Tuning a nanobody against a DUF1834 family protein

The target is a DUF1834 family protein, or possibly one domain of it. Its site is largely helical and mixes nonpolar side chains with polar and charged ones.

Target sequence: MVTTTISQLDLVQLRKVIQQALQLPEHSVISGYLPKGQRYPCAFVTVDLLSTEEIGQSRRAFNGKTERITTSCLSTISLSAYGTGAITLVNKLRSVLQSSAMIDAFNAMHCAIIDYSAVRNLTATLGGGYEERGQMDLTLSHQIIIETPLEAIAQVDVATNQQLTKNIRR

Starting nanobody: EVQLVESGGGVVQPGGSLRLSCVASRITLSDSIIAWYRQTPGNQRDWLATIFDSGSTNYADSVKGRFTVSRDNAKNTVYLQMNSLRPEDTALYYCRDLFKDYWGQGTLVTVSS

A model of the two together, with the target as the first chain:
């Protein structure tokens, strides 16, 4: 059985959207996994997917050849800025998230902002250094859509029964 | 200094097609997130479509399947191909560098019999 992911939260596009929104140089918005010992000469932002929570039951649809499974999700994203001016940068990010440009960008990514936290000052000493850090959480709604192939005769029978019994999932 | 210029608007019959162009100067569109909007008199601008720097695209439900956005990096140009045009598509059409907040002057599309 071959499954194909049709839609999911795209962290690569999210990083690009944040980079453009904050007018940062390319490669200034990254995942939270950094090589150890790497120094940060300029302000930069990390994007970390902390959790994904499914809302309700998955929905199923059949088109005679495939089964489409749609799952509504809430994902919590940690956004951190590091370097000189990091707190100001996260405050700017929080403000920009309310803009029409950001709303349009999230719509284009098939997601929507559900909630965002206050900015936290997490400046700390770590490993013998002092590093300014600001942080906030962002909660996004999105969907995960997966398709699987079905045999034509079985698809007809299964699609009819699945649509009638969809909320009695096994 | 930075200019976005839309072109390709005109008068077309229902069911017809037009291709709009958005040409940029002083910025590189291949590194930008570009969106198309339209506006009728007395209304807010409506988002239609976005093309990301990766080439990925997304569309508003009202135009999905009829409109296609594309990019030609060699010409520093973004296109909006509009097919199966309807009278309600009559509007002033704009391109925008979404986060640098540059807008073009708009190009008028009129769909009428």
């Amino acid at each position: 059985m071959v499954t194909t992911t049709i839609s999911q939260l795209d962290l690569v596009q999210l990083r690009k959207v944040i980079q453009q929104a904050l007018q940062l140089p390319e490669h200034s918005v990254i995942s939270g996994y950094l090589p150890k010992g790497q120094r940060y000469p300029c302000a930069f932002v990390t994007v970390d997917l902390l959790s994904t929570e499914e809302i309700g039951q998955s929905r199923r649809a059949f088109n005679g050849k495939t089964e489409r499974i749609t799952t509504s999700c809430l994902s919590t994203i940690s956004l951190s800025a590091y370097g000189t001016g990091a707190i100001t940068l996260v405050n700017k990010l929080r403000s920009v998230l309310q803009s029409s440009a950001m709303i349009d960008a999230f719509n284009a990514m098939h997601c929507a902002i559900i909630d965002y936290s206050a900015v936290r000052n997490l400046t700390a000493t770590l490993g013998g250094g002092y590093e300014e850090r600001g942080q906030m959480d962002l909660t996004l709604s999105h969907q995960i859509i997966i398709e699987t192939p079905l045999e034509a005769i079985a698809q007809v029978d299964v699609a009819t029964n699945q649509q009638l019994t969809k909320n009695i999932r096994r | 200094e930075v200019q976005l210029v839309e072109s390709g608007g005109g008068v077309v019959q229902p069911g017809g097609s037009l291709r709009l162009s958005c040409v940029a100067s002083r910025i590189t569109l291949s590194d930008s997130i570009i969106a198309w909007y339209r506006q009728t008199p007395g209304n807010q601008r409506d988002w239609l479509a976005t093309i990301f720097d990766s080439g990925s695209t997304n569309y508003a439900d009202s135009v999905k399947g009829r409109f296609t956005v594309s990019r030609d990096n060699a010409k520093n140009t973004v296109y909006l191909q509009m097919n199966s045009l309807r009278p309600e598509d009559t509007a002033l059409y704009y391109c925008r560098d979404l986060f640098k907040d540059y807008w073009g002057q708009g190009t008028l599309v009129t769909v009428s019999s």

All structures and shifts in binding described here are computed predictions, not laboratory observations. Numbering is sequential along each chain, not by an antibody scheme. Each round alters the parent sequence, meaning the best nanobody so far, and is carried forward only where stated.

What does p.Ser54Thr do in CDR2?

Prediction: It is expected to reduce affinity. Ser54 only grazes target Gln13, so its contacts do not explain why an added methyl group leaves no reliable pose.

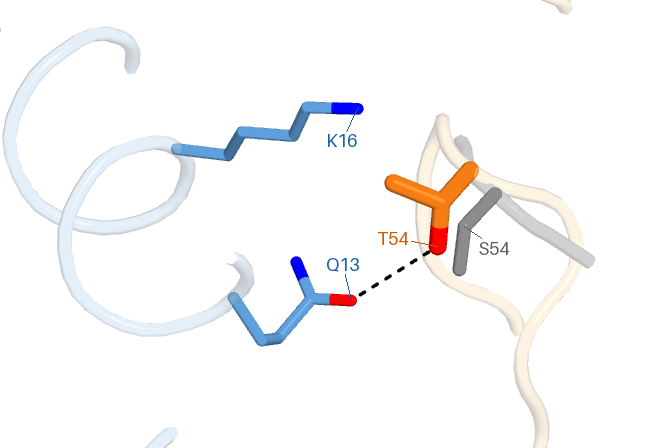
The p.Ser54Thr change near target Gln13 and Lys16, with the old side chain gray, the new one orange and target residues blue. The close-ups each come from a single predicted structure, whose polar contacts are dashed; the text goes by what most predictions agree on, which may be fewer bonds.

How does p.Phe52Tyr fare, also in CDR2?

Prediction: It comes out behind. Phe52 rests against target Gln13, Ala108 and Met109. The variant cannot be placed confidently; a hydroxyl may suit this largely nonpolar patch poorly.

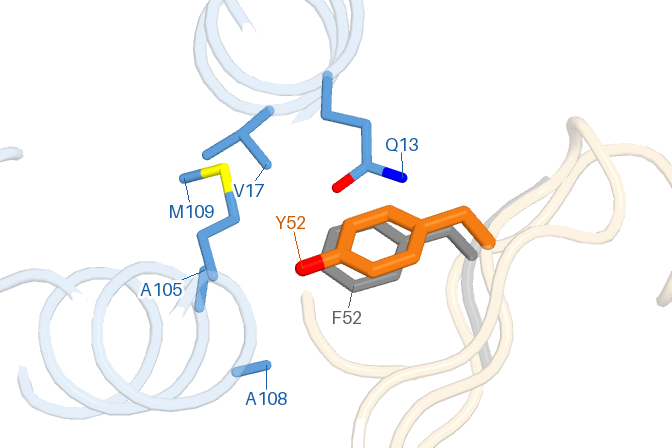
Here p.Phe52Tyr appears with target Gln13, Val17, Ala108 and Met109.

What follows from p.Arg96Leu/p.Leu98Tyr in CDR3?

Prediction: The pair is predicted to weaken binding. Arg96 forms a salt bridge with target Asp104, while Leu98 covers target Ala101 and Ala105. The new pose is uncertain, and either lost charge or added bulk could be responsible.

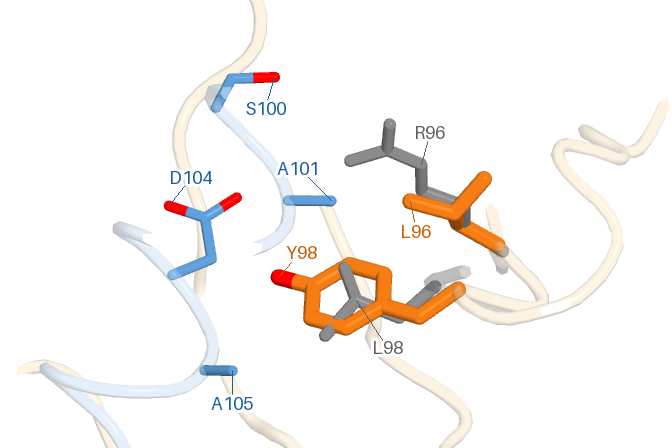
The p.Arg96Leu/p.Leu98Tyr variant is overlaid on the parent pose near target Ala101, Asp104 and Ala105.

What about p.Phe99Ala in CDR3?

Prediction: Affinity is expected to fall. Phe99 nestles among target Val17, Gln20, Ala21, Ala101, Met102 and Ala105. Alanine gives no dependable pose and is probably too small to fill that space.

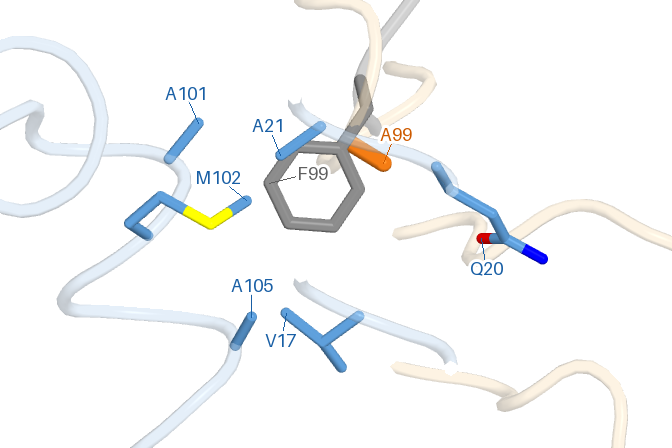
Target Val17, Ala21, Met102 and Ala105 surround p.Phe99Ala.

How does p.Asp31Ser/p.Arg96Lys compare, spanning CDR1 and CDR3?

Prediction: It is predicted to strengthen binding and becomes the parent sequence. Asp31 makes a backbone hydrogen bond to target Gln20 but lies near the target's similarly negative Glu26; neutral Ser31 just brushes target Lys16 and Gln20. Lys96 loses the salt bridge to target Asp104 and finds no steady partner. Relief of repulsion may outweigh that loss, though neither change is isolated.

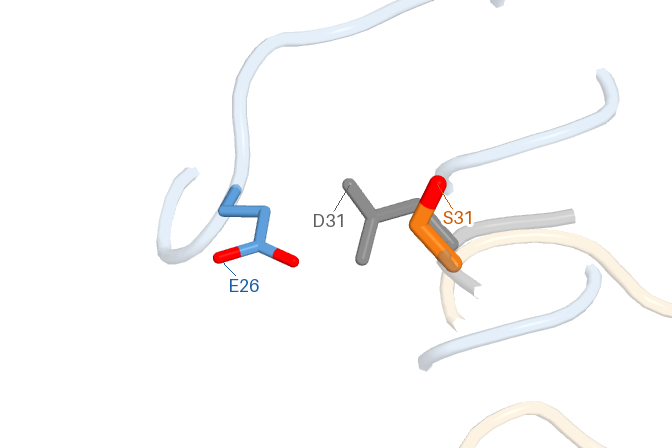
The p.Asp31Ser change is drawn with target Glu26.

What happens with p.Thr50Ile/p.Phe52Ser in CDR2?

Prediction: It comes out far behind, with no trustworthy pose. In the new parent, Thr50 contacts target Ala108 and Phe52 contacts target Gln13. Crowding by isoleucine or loss of the ring could each contribute.

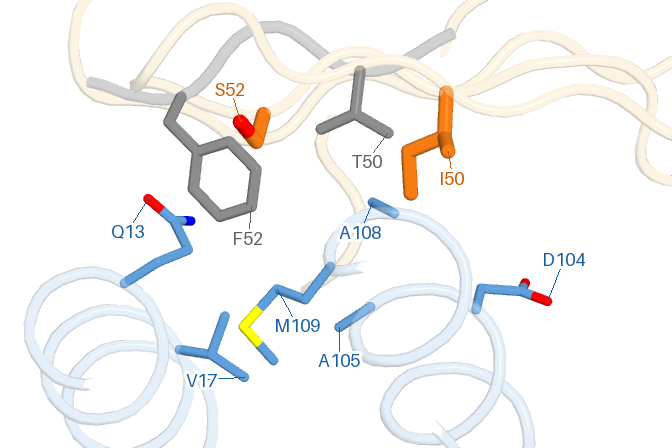
Here p.Thr50Ile/p.Phe52Ser appears with target Gln13, Ala108 and Met109.

Where does p.Asp53Ser/p.Phe99Tyr land?

Prediction: It is expected to reduce affinity sharply. Serine removes the charge behind CDR2's salt bridge to target Lys16, and tyrosine adds a hydroxyl to a ring in mostly nonpolar surroundings. The pose is unresolved, and the effects cannot be separated here.

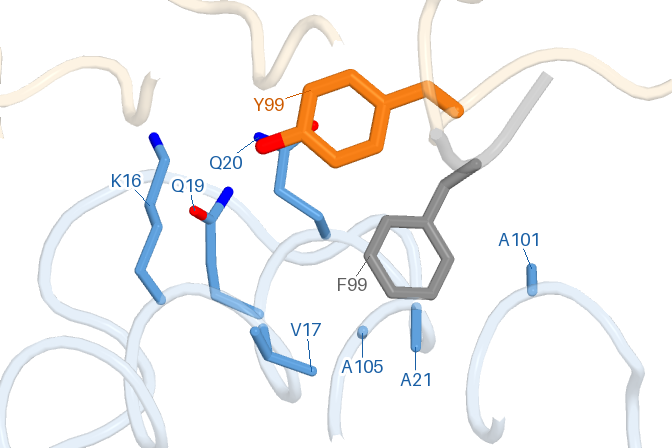
The p.Phe99Tyr change is overlaid on the parent pose near target Val17, Gln20 and Ala21.

What does p.Phe52His/p.Asn58Asp do in CDR2?

Prediction: Binding is predicted to weaken greatly. Phe52 meets target Gln13, while Asn58 lies against target Ala108 and His110 and hydrogen-bonds to that alanine's backbone. No clear pose emerges; the more polar ring or aspartate's inability to donate that bond may matter.

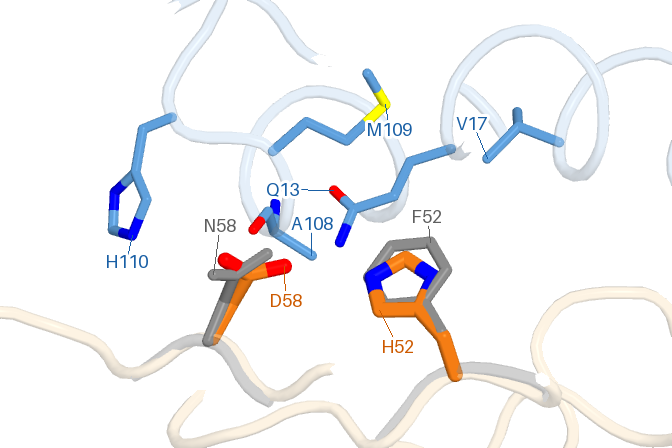
The p.Phe52His/p.Asn58Asp variant is overlaid on the parent pose near target Gln13, Ala108 and His110.

How does p.Phe99Gln fare?

Prediction: It falls far behind and cannot be positioned reliably. Polar, flexible glutamine is presumably a poor substitute for a ring lodged among target Val17, Ala21, Met102 and their neighbors.

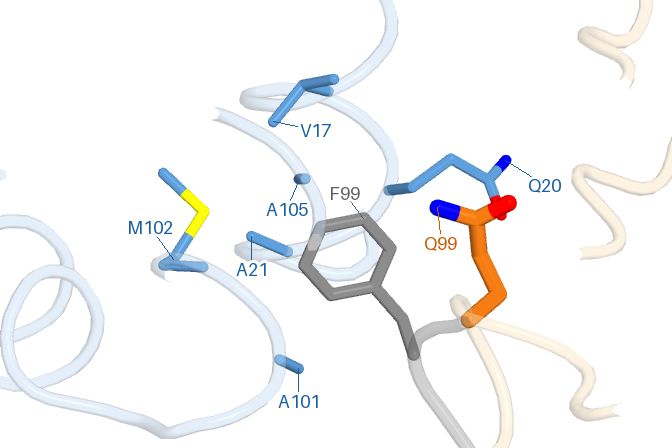
The p.Phe99Gln variant is overlaid on the parent pose among target Val17, Ala21 and Met102.

What about p.Asp53Ser alone?

Prediction: A large drop in affinity is expected. Asp53 both leans on target Lys16 and pairs with its charge, whereas serine leaves the pose uncertain. This change is costly even without Tyr99, suggesting that the salt bridge is an anchor.

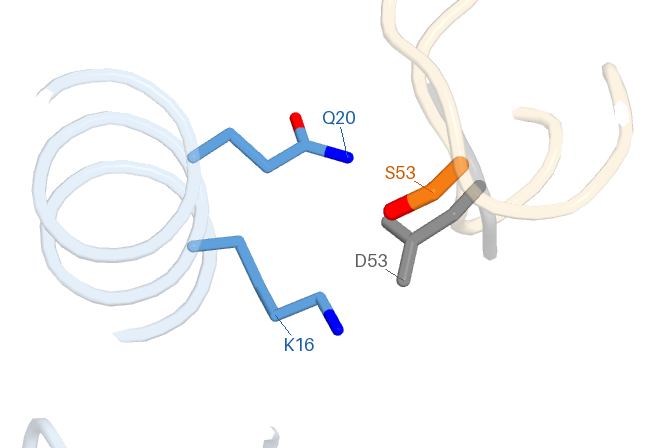
Target Lys16 and Gln20 are drawn beside p.Asp53Ser.

What follows from p.Phe52Ile?

Prediction: It is predicted to weaken binding. Ile52 keeps the contact with target Gln13 and adds target Ala108 and Met109, but the nanobody shifts, and its framework Tyr37 loses a hydrogen bond to target Asp104. Losses elsewhere may outweigh the local gains.

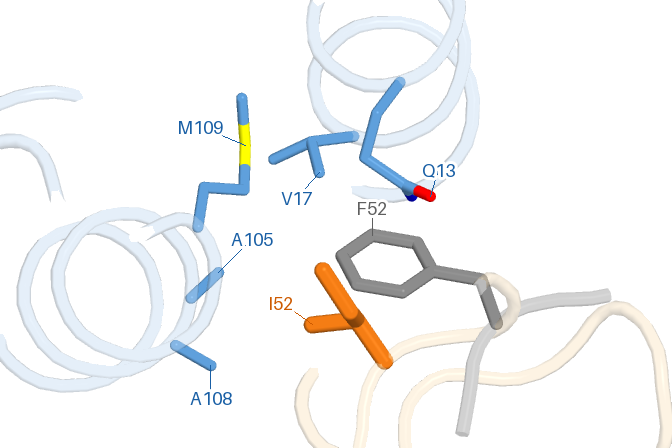
Here p.Phe52Ile appears with target Gln13, Ala108 and Met109.

How does p.Ser31Tyr/p.Asp53Glu compare?

Prediction: The pair comes out behind. Tyr31 replaces serine's light touch with a backbone hydrogen bond to target Gln20. Glu53 keeps the salt bridge to target Lys16 but brings its charge near target Glu26. Repulsion is plausible, although the bulky tyrosine could also contribute.

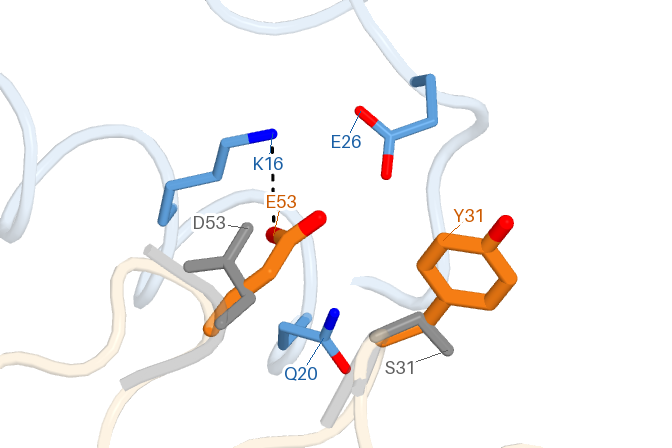
Target Lys16, Gln20 and Glu26 accompany p.Ser31Tyr/p.Asp53Glu.

What happens with p.Ser31Asn/p.Leu98Asn?

Prediction: It is expected to reduce affinity substantially, and no convincing pose results. Ser31 makes little contact, while Leu98 in this parent sits against target Asp104 and Ala105. Losing leucine's nonpolar surface may be the cause, but this pair cannot establish that.

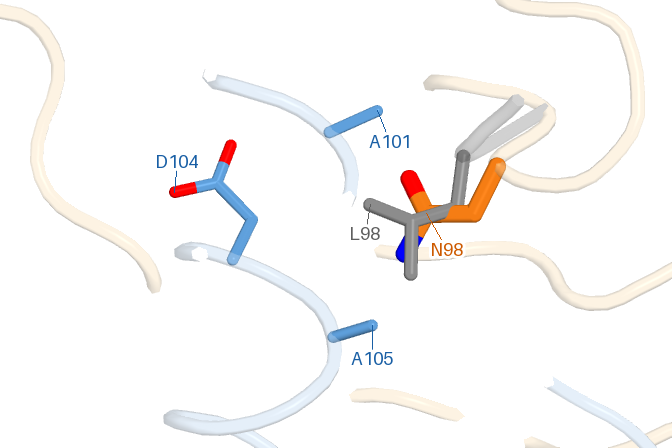
The p.Leu98Asn change is overlaid on the parent pose near target Ala101, Asp104 and Ala105.

Where does p.Ser31Thr land?

Prediction: It comes out ahead and joins the parent sequence. Where serine only skims target Lys16 and Gln20, Thr31 makes a backbone hydrogen bond to that lysine. Its branched side chain may help settle CDR1 without restoring a negative charge.

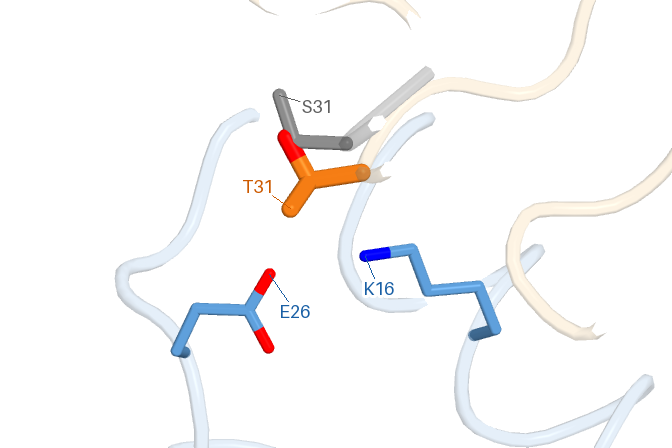
The p.Ser31Thr change is drawn with target Lys16 and Glu26.

What does p.Phe52Asp/p.Asp97Pro do?

Prediction: Much weaker binding is predicted. Phe52, now touching target Gln13, Ala108 and Met109, gives way to an aspartate that forms a salt bridge with target Lys16. In CDR3, Asp97 grazes target Gln20, while Pro97 has no lasting contact. The pose moves and Thr31 exchanges its bond to target Lys16 for one to Gln20. The new bridge may not repay the lost packing, and proline may also distort CDR3.

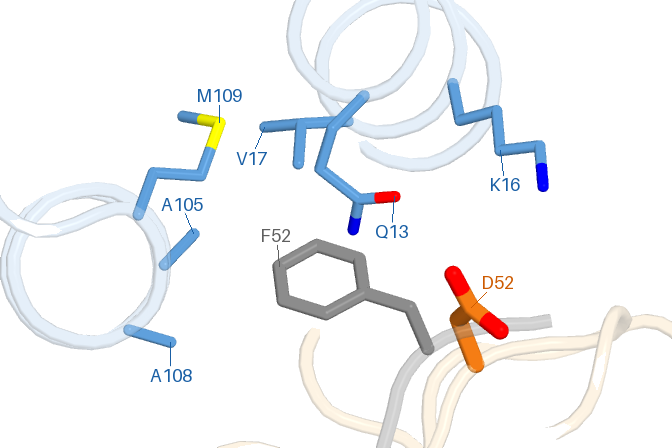
Here p.Phe52Asp appears with target Gln13, Lys16, Ala108 and Met109.

How does p.Asp53Ala fare?

Prediction: It comes out far behind, without a credible pose. Like serine, alanine cannot replace aspartate's salt bridge to target Lys16, which supports the inference that charge matters here.

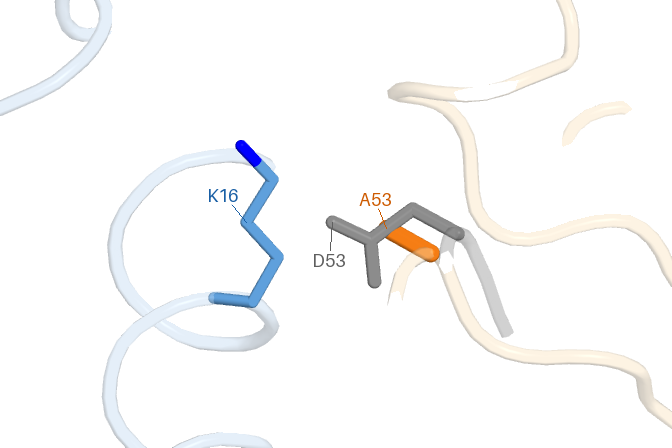
Target Lys16 is drawn beside p.Asp53Ala.

What follows from p.Asn58Gly?

Prediction: It is expected to enhance affinity and is kept. Glycine gives up the hydrogen bond to the backbone of target Ala108 and only brushes that residue and target His110. Meanwhile, framework Trp47 gains contact with target Asp104 and Asn107, and Phe52 with target Val17. Removing a side chain may let these rings seat more closely.

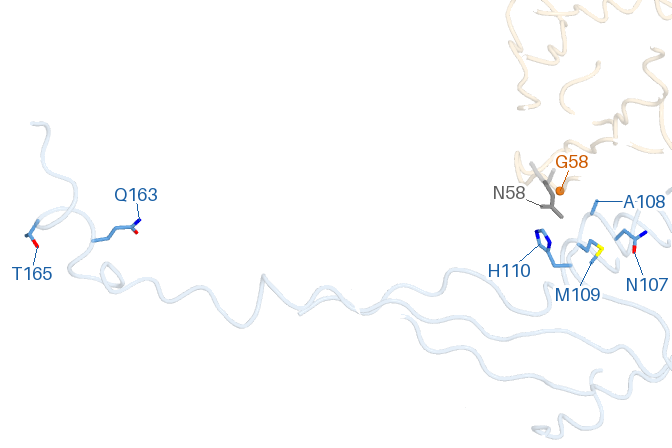
The p.Asn58Gly change is drawn with target Asn107, Ala108 and His110.

The best design overall carries p.Asp31Thr/p.Asn58Gly/p.Arg96Lys. It comes out far ahead of the start in the prediction, with a confidently modelled interface.

Final nanobody: EVQLVESGGGVVQPGGSLRLSCVASRITLSTSIIAWYRQTPGNQRDWLATIFDSGSTGYADSVKGRFTVSRDNAKNTVYLQMNSLRPEDTALYYCKDLFKDYWGQGTLVTVSS

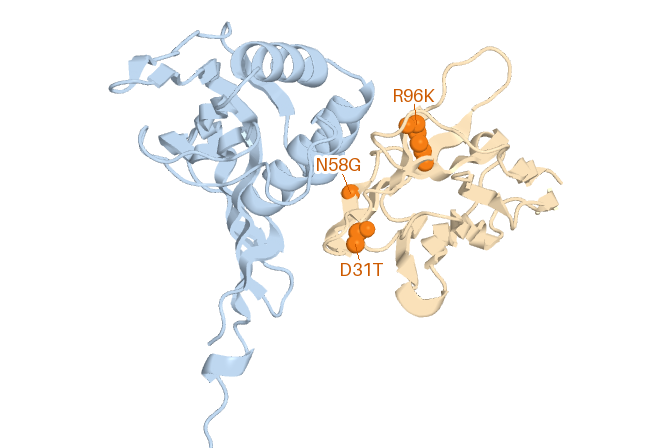
The whole final complex has the target pale blue, the nanobody pale orange and side chains differing from the start as orange spheres.

Against this target, the predictions favor a nonpolar center. Nanobody Phe99 spans the patch around target Val17, Ala21 and Met102, Leu98 covers target Ala101 and Ala105, and Phe52 meets target Gln13, Val17, Ala108 and Met109. Every variant replacing one of these falls behind, though Leu98 is altered only in pairs. Nanobody Ile33, Tyr37 and Trp47 add contacts but remain untested.

Around that center, the predictions favor aspartate at binder position 53 to pair with target Lys16, neutral threonine at 31, serine at 54, which ends up hydrogen-bonded to target Gln13, and glycine at 58. The salt bridge from position 96 appears dispensable, at least alongside the change at 31. They disfavor shrinking either phenylalanine or making it more polar, neutralizing Asp53 and, more tentatively, placing negative charge near target Glu26.